# A minibinder meets a DUF5615 protein

The starting design is a 67-residue minibinder that rests two helices and their connecting loop against a bacterial DUF5615 domain-containing protein.

Target: MKLYLDADLSPRIAAALRARGVDTASAHEVGMARASDPEQLAFAAREARCLVTADVRHFRTLGVEAVREQRPHAGIILSSPRFRGAIGAIVGALARVAPRYPGGLGEYDVIYLTREPAR

Starting binder: MSETKKKLLEYVKEQRENVLPEMYGRSSEAAGPGRIIKLLLEIIKVLESDKSLEEVLKEIKEIIKKF

The two are predicted to dock like this:
């Protein structure tokens, strides 16, 4: 699974995931930090990267619109806004989920990150 | 478009709308029903074509076999 973190997630998350062997890009790293939510999703899809976001409400709406308008993407992973600043928790959760989908998500798939398992 | 094709299109679009809340209403790390959505969208595409009802039904049968 290849990941793309949208602009509302720290690029430090991408660096930490790459250190764990998860192919991850950040909107901040690729110059897309000021792009609109639809532009971010389209960029991630072109790169065959699953989009990760804390903007649950807007990207859920985009997921529904993608189905209605038949615009496939590479999948969306929704992270609770309450975890937006919790870099370690988000890194742990994504490192757990990425191996479950080695080929990535389906063209219309949307999943939620749950809490990092107790350590 | 024949009246029968129009009714089938509306029915399949309704099924698409019925699946969306289940797909996006779950707080789960499990992949949603993307395969079901993909099936419904392929059927909708054929129903929106200029093909006859007979041709459309033949194509829908082939789509279902792939899934």
């Amino acid at each position: 699974m290849k990941l793309y973190l949208d602009a509302d997630l720290s690029p430090r998350i991408a660096a930490a995931l790459r250190a764990r062997g998860v192919d991850t890009a950040s909107a901040h790293e690729v110059g897309m930090a000021r792009a609109s939510d639809p532009e971010q999703l389209a960029f991630a899809a072109r790169e065959a990267r699953c989009l990760v976001t804390a903007d649950v409400r807007h990207f859920r709406t985009l997921g529904v619109e993608a189905v209605r308008e038949q615009r496939p993407h590479a999948g969306i992973i929704l992270s609770s806004p309450r975890f937006r600043g919790a870099i370690g928790a988000i890194v742990g959760a994504l490192a757990r989920v990425a191996p479950r989908y080695p080929g990535g998500l389906g063209e219309y798939d949307v999943i939620y990150l749950t809490r990092e398992p107790a350590r | 478009m024949s009246e029968t094709k129009k009714k089938l299109l509306e029915y399949v679009k309704e099924q698409r709308e019925n699946v969306l809340p289940e797909m996006y209403g779950r707080s789960s790390e499990a992949a949603g029903p993307g395969r079901i959505i993909k099936l419904l969208l392929e059927i909708i595409k054929v129903l929106e074509s200029d093909k006859s009802l007979e041709e459309v039904l033949k194509e829908i049968k082939e789509i279902i076999k792939k899934f």

On the binder's first helix, R16 and L20 lie against target V67, while E17 forms a salt bridge with target R68. The loop sets Y24 against target R60, G63, V64 and V110, then runs alongside target Y112. From the second helix, I37 and L41 meet target V67 and Y108. Throughout, residues numbered 60 or higher are the target's.

All structures and binding changes here are computed, and none has been checked by measurement. Each trial makes replacements in the best binder so far, called the template, and is judged against it.

## The loop and second helix

Q: What consequence does A30L have for binding?

A: Essentially none is predicted. Alanine only grazes target Y101 and I111, and the larger leucine does no more. The template keeps A30.

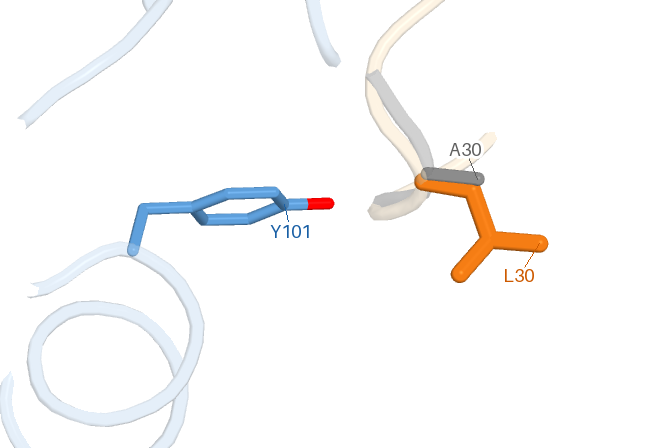
A30L near target Y101, with the old side chain gray, the new one orange and the target blue. These views use one predicted model apiece and draw its polar contacts as dashes; the text follows the consensus of the predictions, so the two can differ.

Q: Does L41N improve or worsen binding?

A: It greatly improves predicted binding. Leucine rests against target V67, Q70 and Y108. Asparagine keeps the Q70 contact and hydrogen-bonds to Y108 and the V67 backbone, while binder K45 and E48 also reach Q70. This site seems to reward a side chain that can satisfy its polar groups. L41N enters the template.

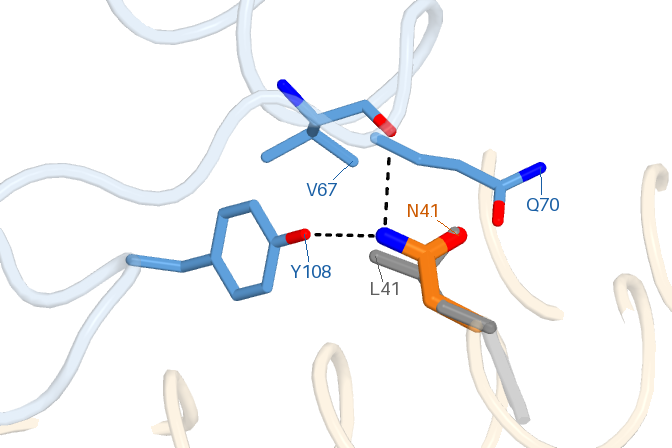
L41N among target V67, Q70 and Y108.

## Around target V67 and R68

Q: What is the expected affinity change for E17Q/Y24R?

A: A large decrease. The salt bridge to target R68 becomes a hydrogen bond, and arginine keeps none of the tyrosine's contacts with target R60, G63, V64 and V110. Either loss could matter, and neither replacement is kept.

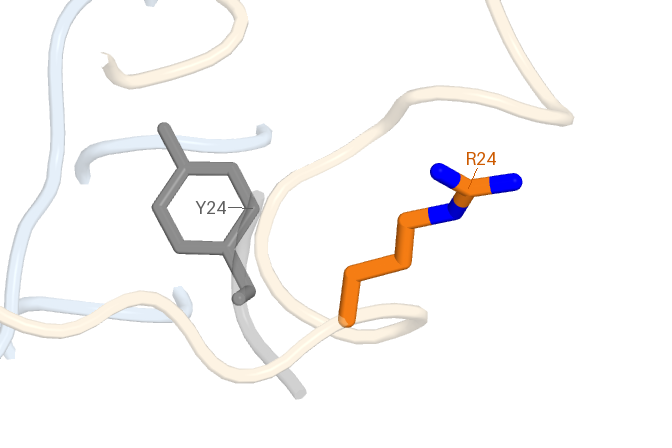
Y24R, with the old binder laid onto the new pose and no target residue near enough to draw.

Q: Would you expect E17W to destabilise the complex?

A: Yes, severely, according to the prediction. Tryptophan cannot pair with the positive charge of target R68 as glutamate does, and it finds no lasting contact of its own. E17 stays.

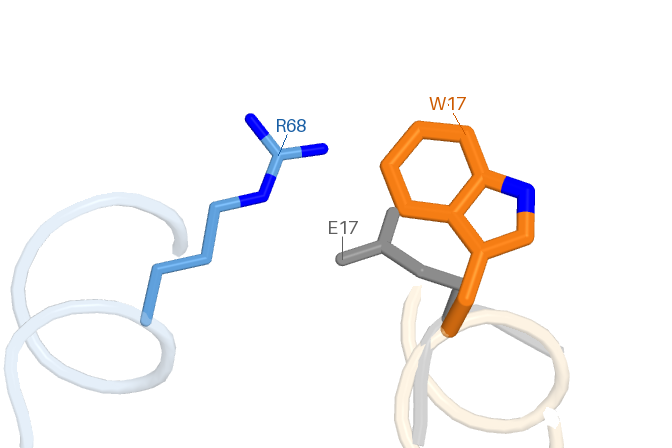
E17W near target R68.

Q: Would the binder bind better or worse after E17D/I44N?

A: Worse, as modelled. Aspartate preserves the salt bridge to target R68, and position 44 only skims target Q70 before and after, so the contacts do not explain the drop. Both replacements are set aside.

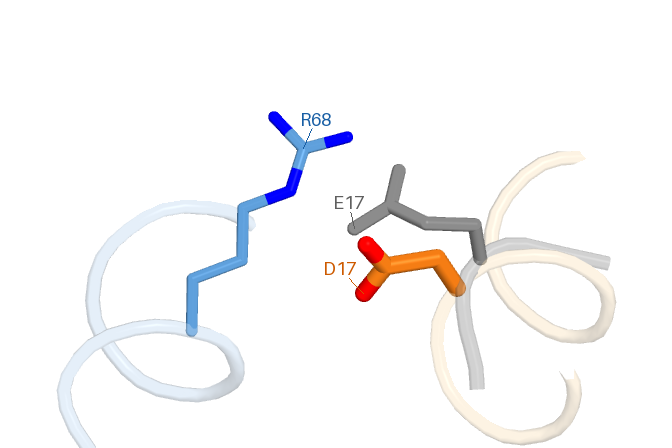
E17D beside target R68.

Q: What does R16E do to the strength of the complex?

A: It is predicted to weaken it sharply. Arginine lies against target V67 and R68, whereas glutamate meets only V67. A negative charge near R68 sounds attractive, but arginine's long reach may matter more. R16 remains.

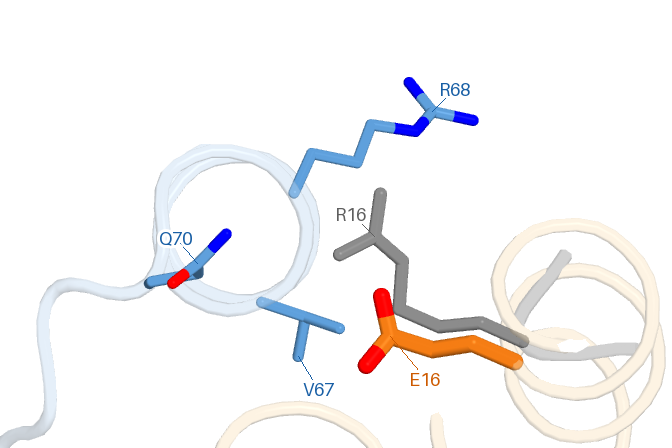
R16E with target V67, R68 and Q70.

Q: What consequence does E17Q alone have for binding?

A: Predicted binding becomes weaker, so the template is unchanged. Glutamine is about glutamate's size but neutral, offering target R68 a hydrogen bond in place of a salt bridge. The drop is smaller than for E17Q/Y24R, suggesting that Y24R does harm of its own.

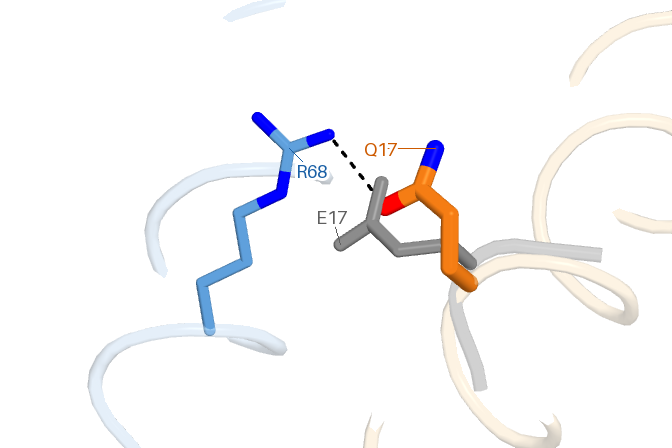
E17Q beside target R68.

## Across both helices and the loop

Q: Does E22L/K38S improve or worsen binding?

A: It improves computed binding, and both replacements join the template. Position 22 has no regular target partner in either form. At 38, serine hydrogen-bonds to target E107, replacing lysine's salt bridge there and its contact with Y108. These contacts offer no clear reason for the gain, and neither replacement can be credited alone.

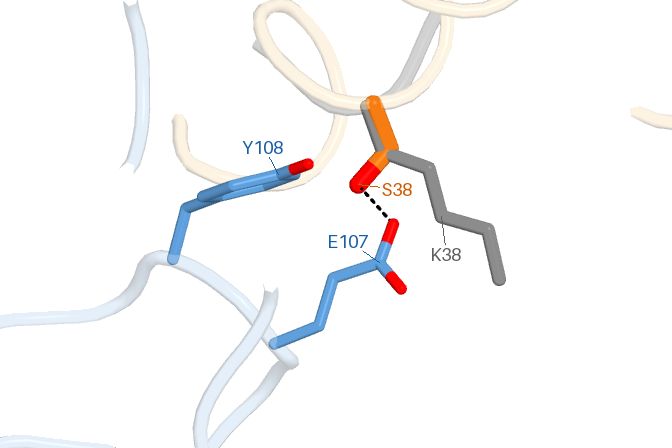
K38S with target E107 and Y108.

Q: What is the expected affinity change for R16D/E29I?

A: A steep decrease. In the template, R16 leans on target V67 and R68, while E29 forms a salt bridge with R96 and hydrogen-bonds to T114. The variant cannot be placed reliably on the target, leaving its contacts unknown. The pair is dropped.

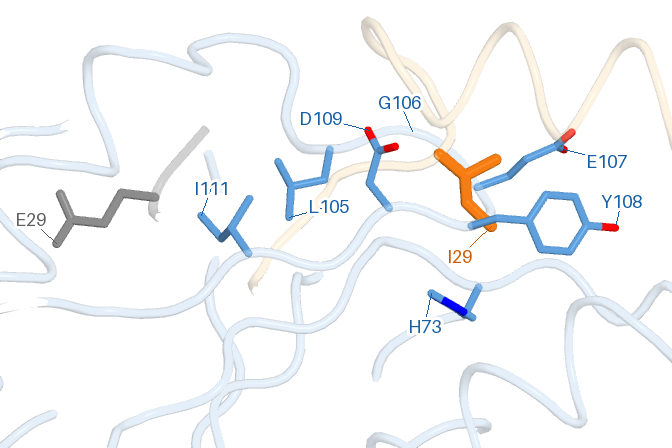
E29I laid onto the earlier pose, near target L105, Y108, D109 and I111.

Q: Would you expect S28V to destabilise the complex?

A: Yes, the modelled complex is less stable. The backbone of S28 hydrogen-bonds to that of target Y112, but valine merely brushes I111 and Y112. Its bulkier side chain may disturb the loop shape that aligns the backbones. S28 stays.

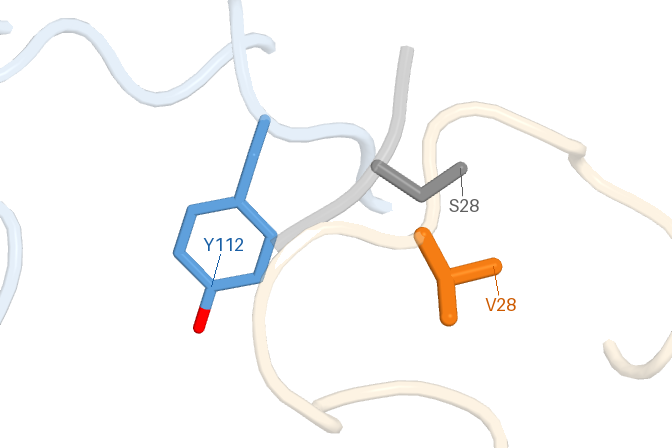
S28V beside target Y112.

Q: Would the binder bind better or worse after R16W?

A: Much worse, by prediction, so R16 is retained. No dependable bound arrangement emerges to show why, though a rigid ring may fit poorly where flexible arginine lies along target V67 and R68.

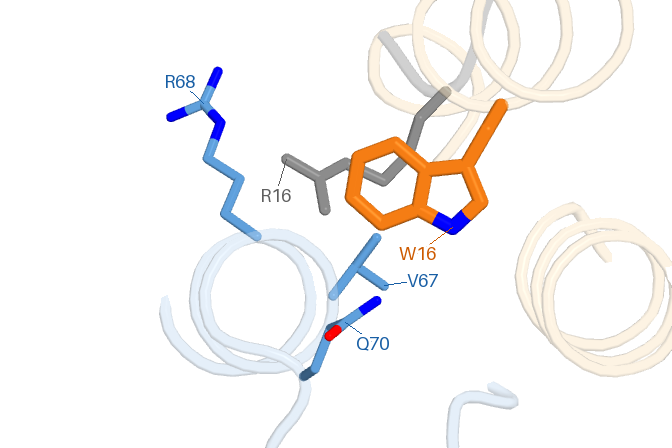
R16W with target V67, R68 and Q70.

Q: What does E17P do to the strength of the complex?

A: It greatly weakens the computed complex and leaves the binder's placement uncertain. Proline removes the charge that pairs with target R68 and, lacking a backbone NH, may also disrupt the first helix. The template keeps E17.

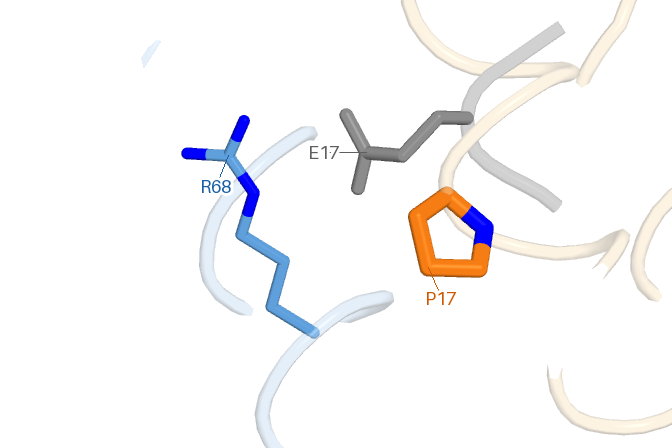
E17P near target R68.

Q: What consequence does Y24F have for binding?

A: Predicted binding is about the same. Removing the hydroxyl costs hydrogen bonds to the backbone of target G63 and Y108, but phenylalanine still nestles against V64 and V110 and also meets R60. The aromatic ring appears to do most of the work. Y24 stays.

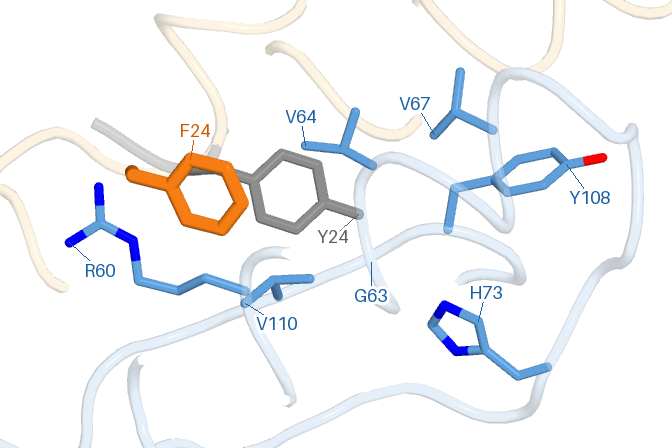
Y24F among target R60, G63, V64, Y108 and V110.

## The target's Q70 and Y112 regions

Q: Does N41W improve or worsen binding?

A: Neither; the prediction looks neutral, and N41 remains. Tryptophan gives up the hydrogen bond to target Y108, keeps the one to the V67 backbone, and lies against E69 and Q70. That shared backbone bond, which leucine lacks, may explain why such different side chains fare alike.

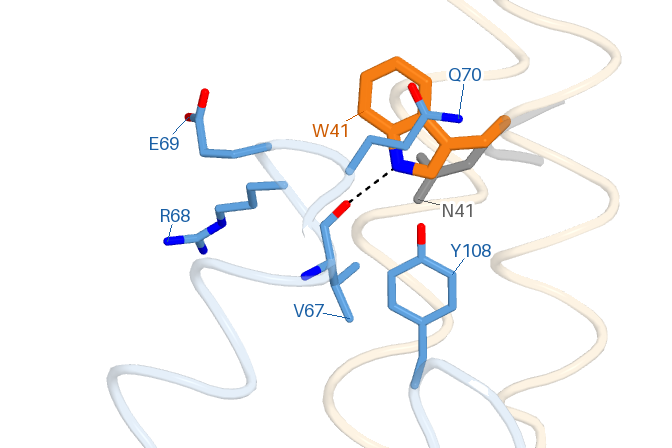
N41W with target V67, E69, Q70 and Y108.

Q: What is the expected affinity change for S28W/N41I?

A: A large decrease. W28 loses the backbone link to target Y112, and I41 touches target V67 and Y108 without asparagine's hydrogen bonds. The binder also shifts, bringing its E42 near the like-charged target E107. The blame cannot be divided, and neither replacement is kept.

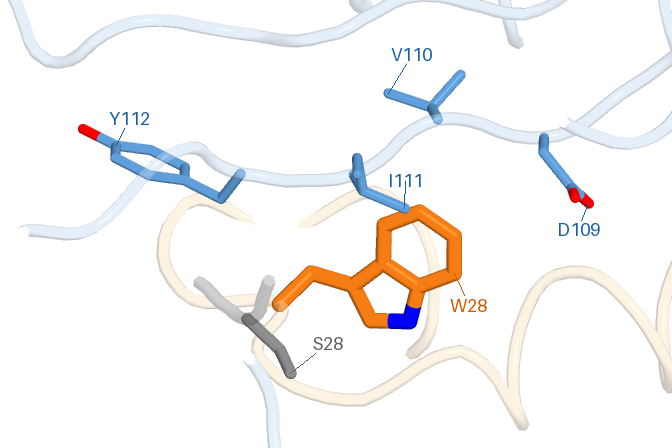
S28W near target D109, V110, I111 and Y112.

Q: Would you expect E29P to destabilise the complex?

A: No, the complex is predicted to be stabilised. Glutamate's salt bridge to target R96 and hydrogen bonds to T114 give way to proline's contacts with Y101 and L105. The binder's backbone now bonds to target Y112 through R26 and to D109 through A30. Proline's rigidity may favor this loop arrangement, and E29P enters the template.

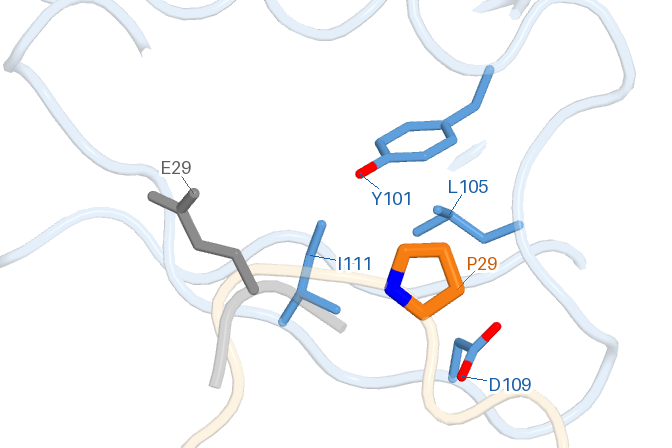
E29P with target Y101, L105, D109 and I111, the old binder laid onto the new pose.

Q: Would the binder bind better or worse after I37H/N41R?

A: Far worse, as computed. In the template, I37 covers target V67 and Y108, and N41 hydrogen-bonds to both. Polar histidine and long, charged arginine may suit this patch poorly, but there is no trustworthy bound structure to confirm it. Both are discarded.

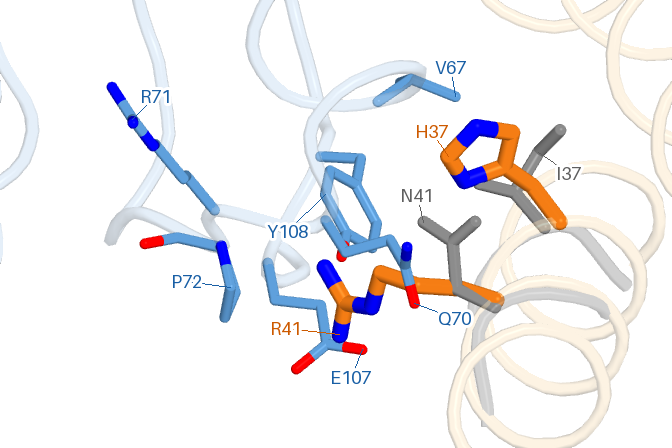
I37H/N41R laid onto the earlier pose, near target V67, Q70, R71 and Y108.

Q: What does R26V/S28F do to the strength of the complex?

A: It weakens the modelled complex considerably. V26 loses the backbone bond to target Y112, while position 28 stays only loosely in touch with I111. Binder P29 and A30 also lose their links to target L105 and D109, suggesting that the pair reshapes the loop. The template stands.

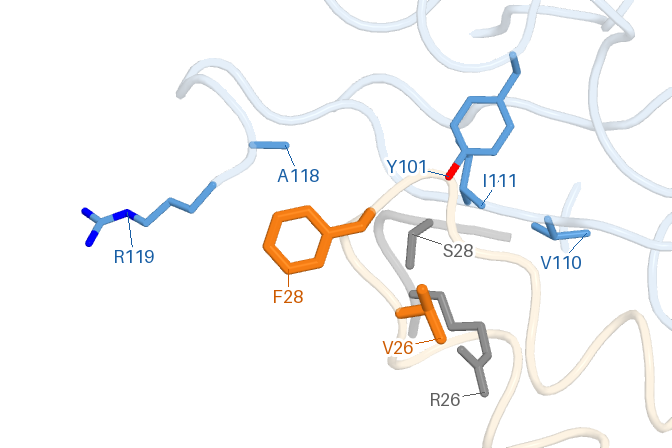
R26V/S28F with target Y101, V110 and I111.

Q: What consequence does P29N have for binding?

A: Binding is expected to become weaker. Proline's contacts with target Y101 and L105 are exchanged for a backbone hydrogen bond to Y101, and binder R26 lets go of target Y112. The more flexible asparagine may hold the loop less well. P29 stays.

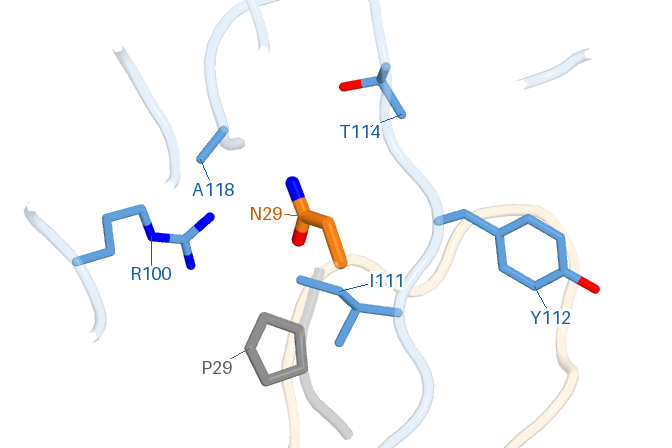
P29N near target R100, I111, Y112 and T114, the old binder laid onto the new pose.

## The whole interface

The best design overall carries E22L/E29P/K38S/L41N and is predicted to bind far better than the start, with a confidently modelled interface.

Final binder: MSETKKKLLEYVKEQRENVLPLMYGRSSPAAGPGRIISLLNEIIKVLESDKSLEEVLKEIKEIIKKF

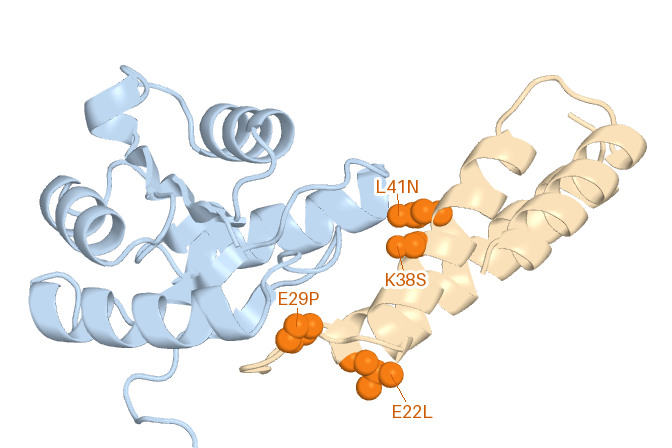
The final complex, with the target pale blue, the binder pale orange and side chains that differ from the start as orange spheres.

Around target V67 and R68, the predictions favor a binder with arginine at 16, negatively charged glutamate at 17, and hydrophobic contact from L20 and I37. Position 41 does best with a residue that hydrogen-bonds to the target's V67 backbone, whether asparagine or tryptophan. Serine at 38, facing target E107, is favored in company with L22.

In the binder's loop, the predictions favor an aromatic ring at 24, a small serine at 28, proline at 29, and a backbone that stays paired with target Y112. They argue against removing the charge at 17, placing an acid or a bulky ring at 16, trading the ring at 24 for arginine, or enlarging the side chain at 28.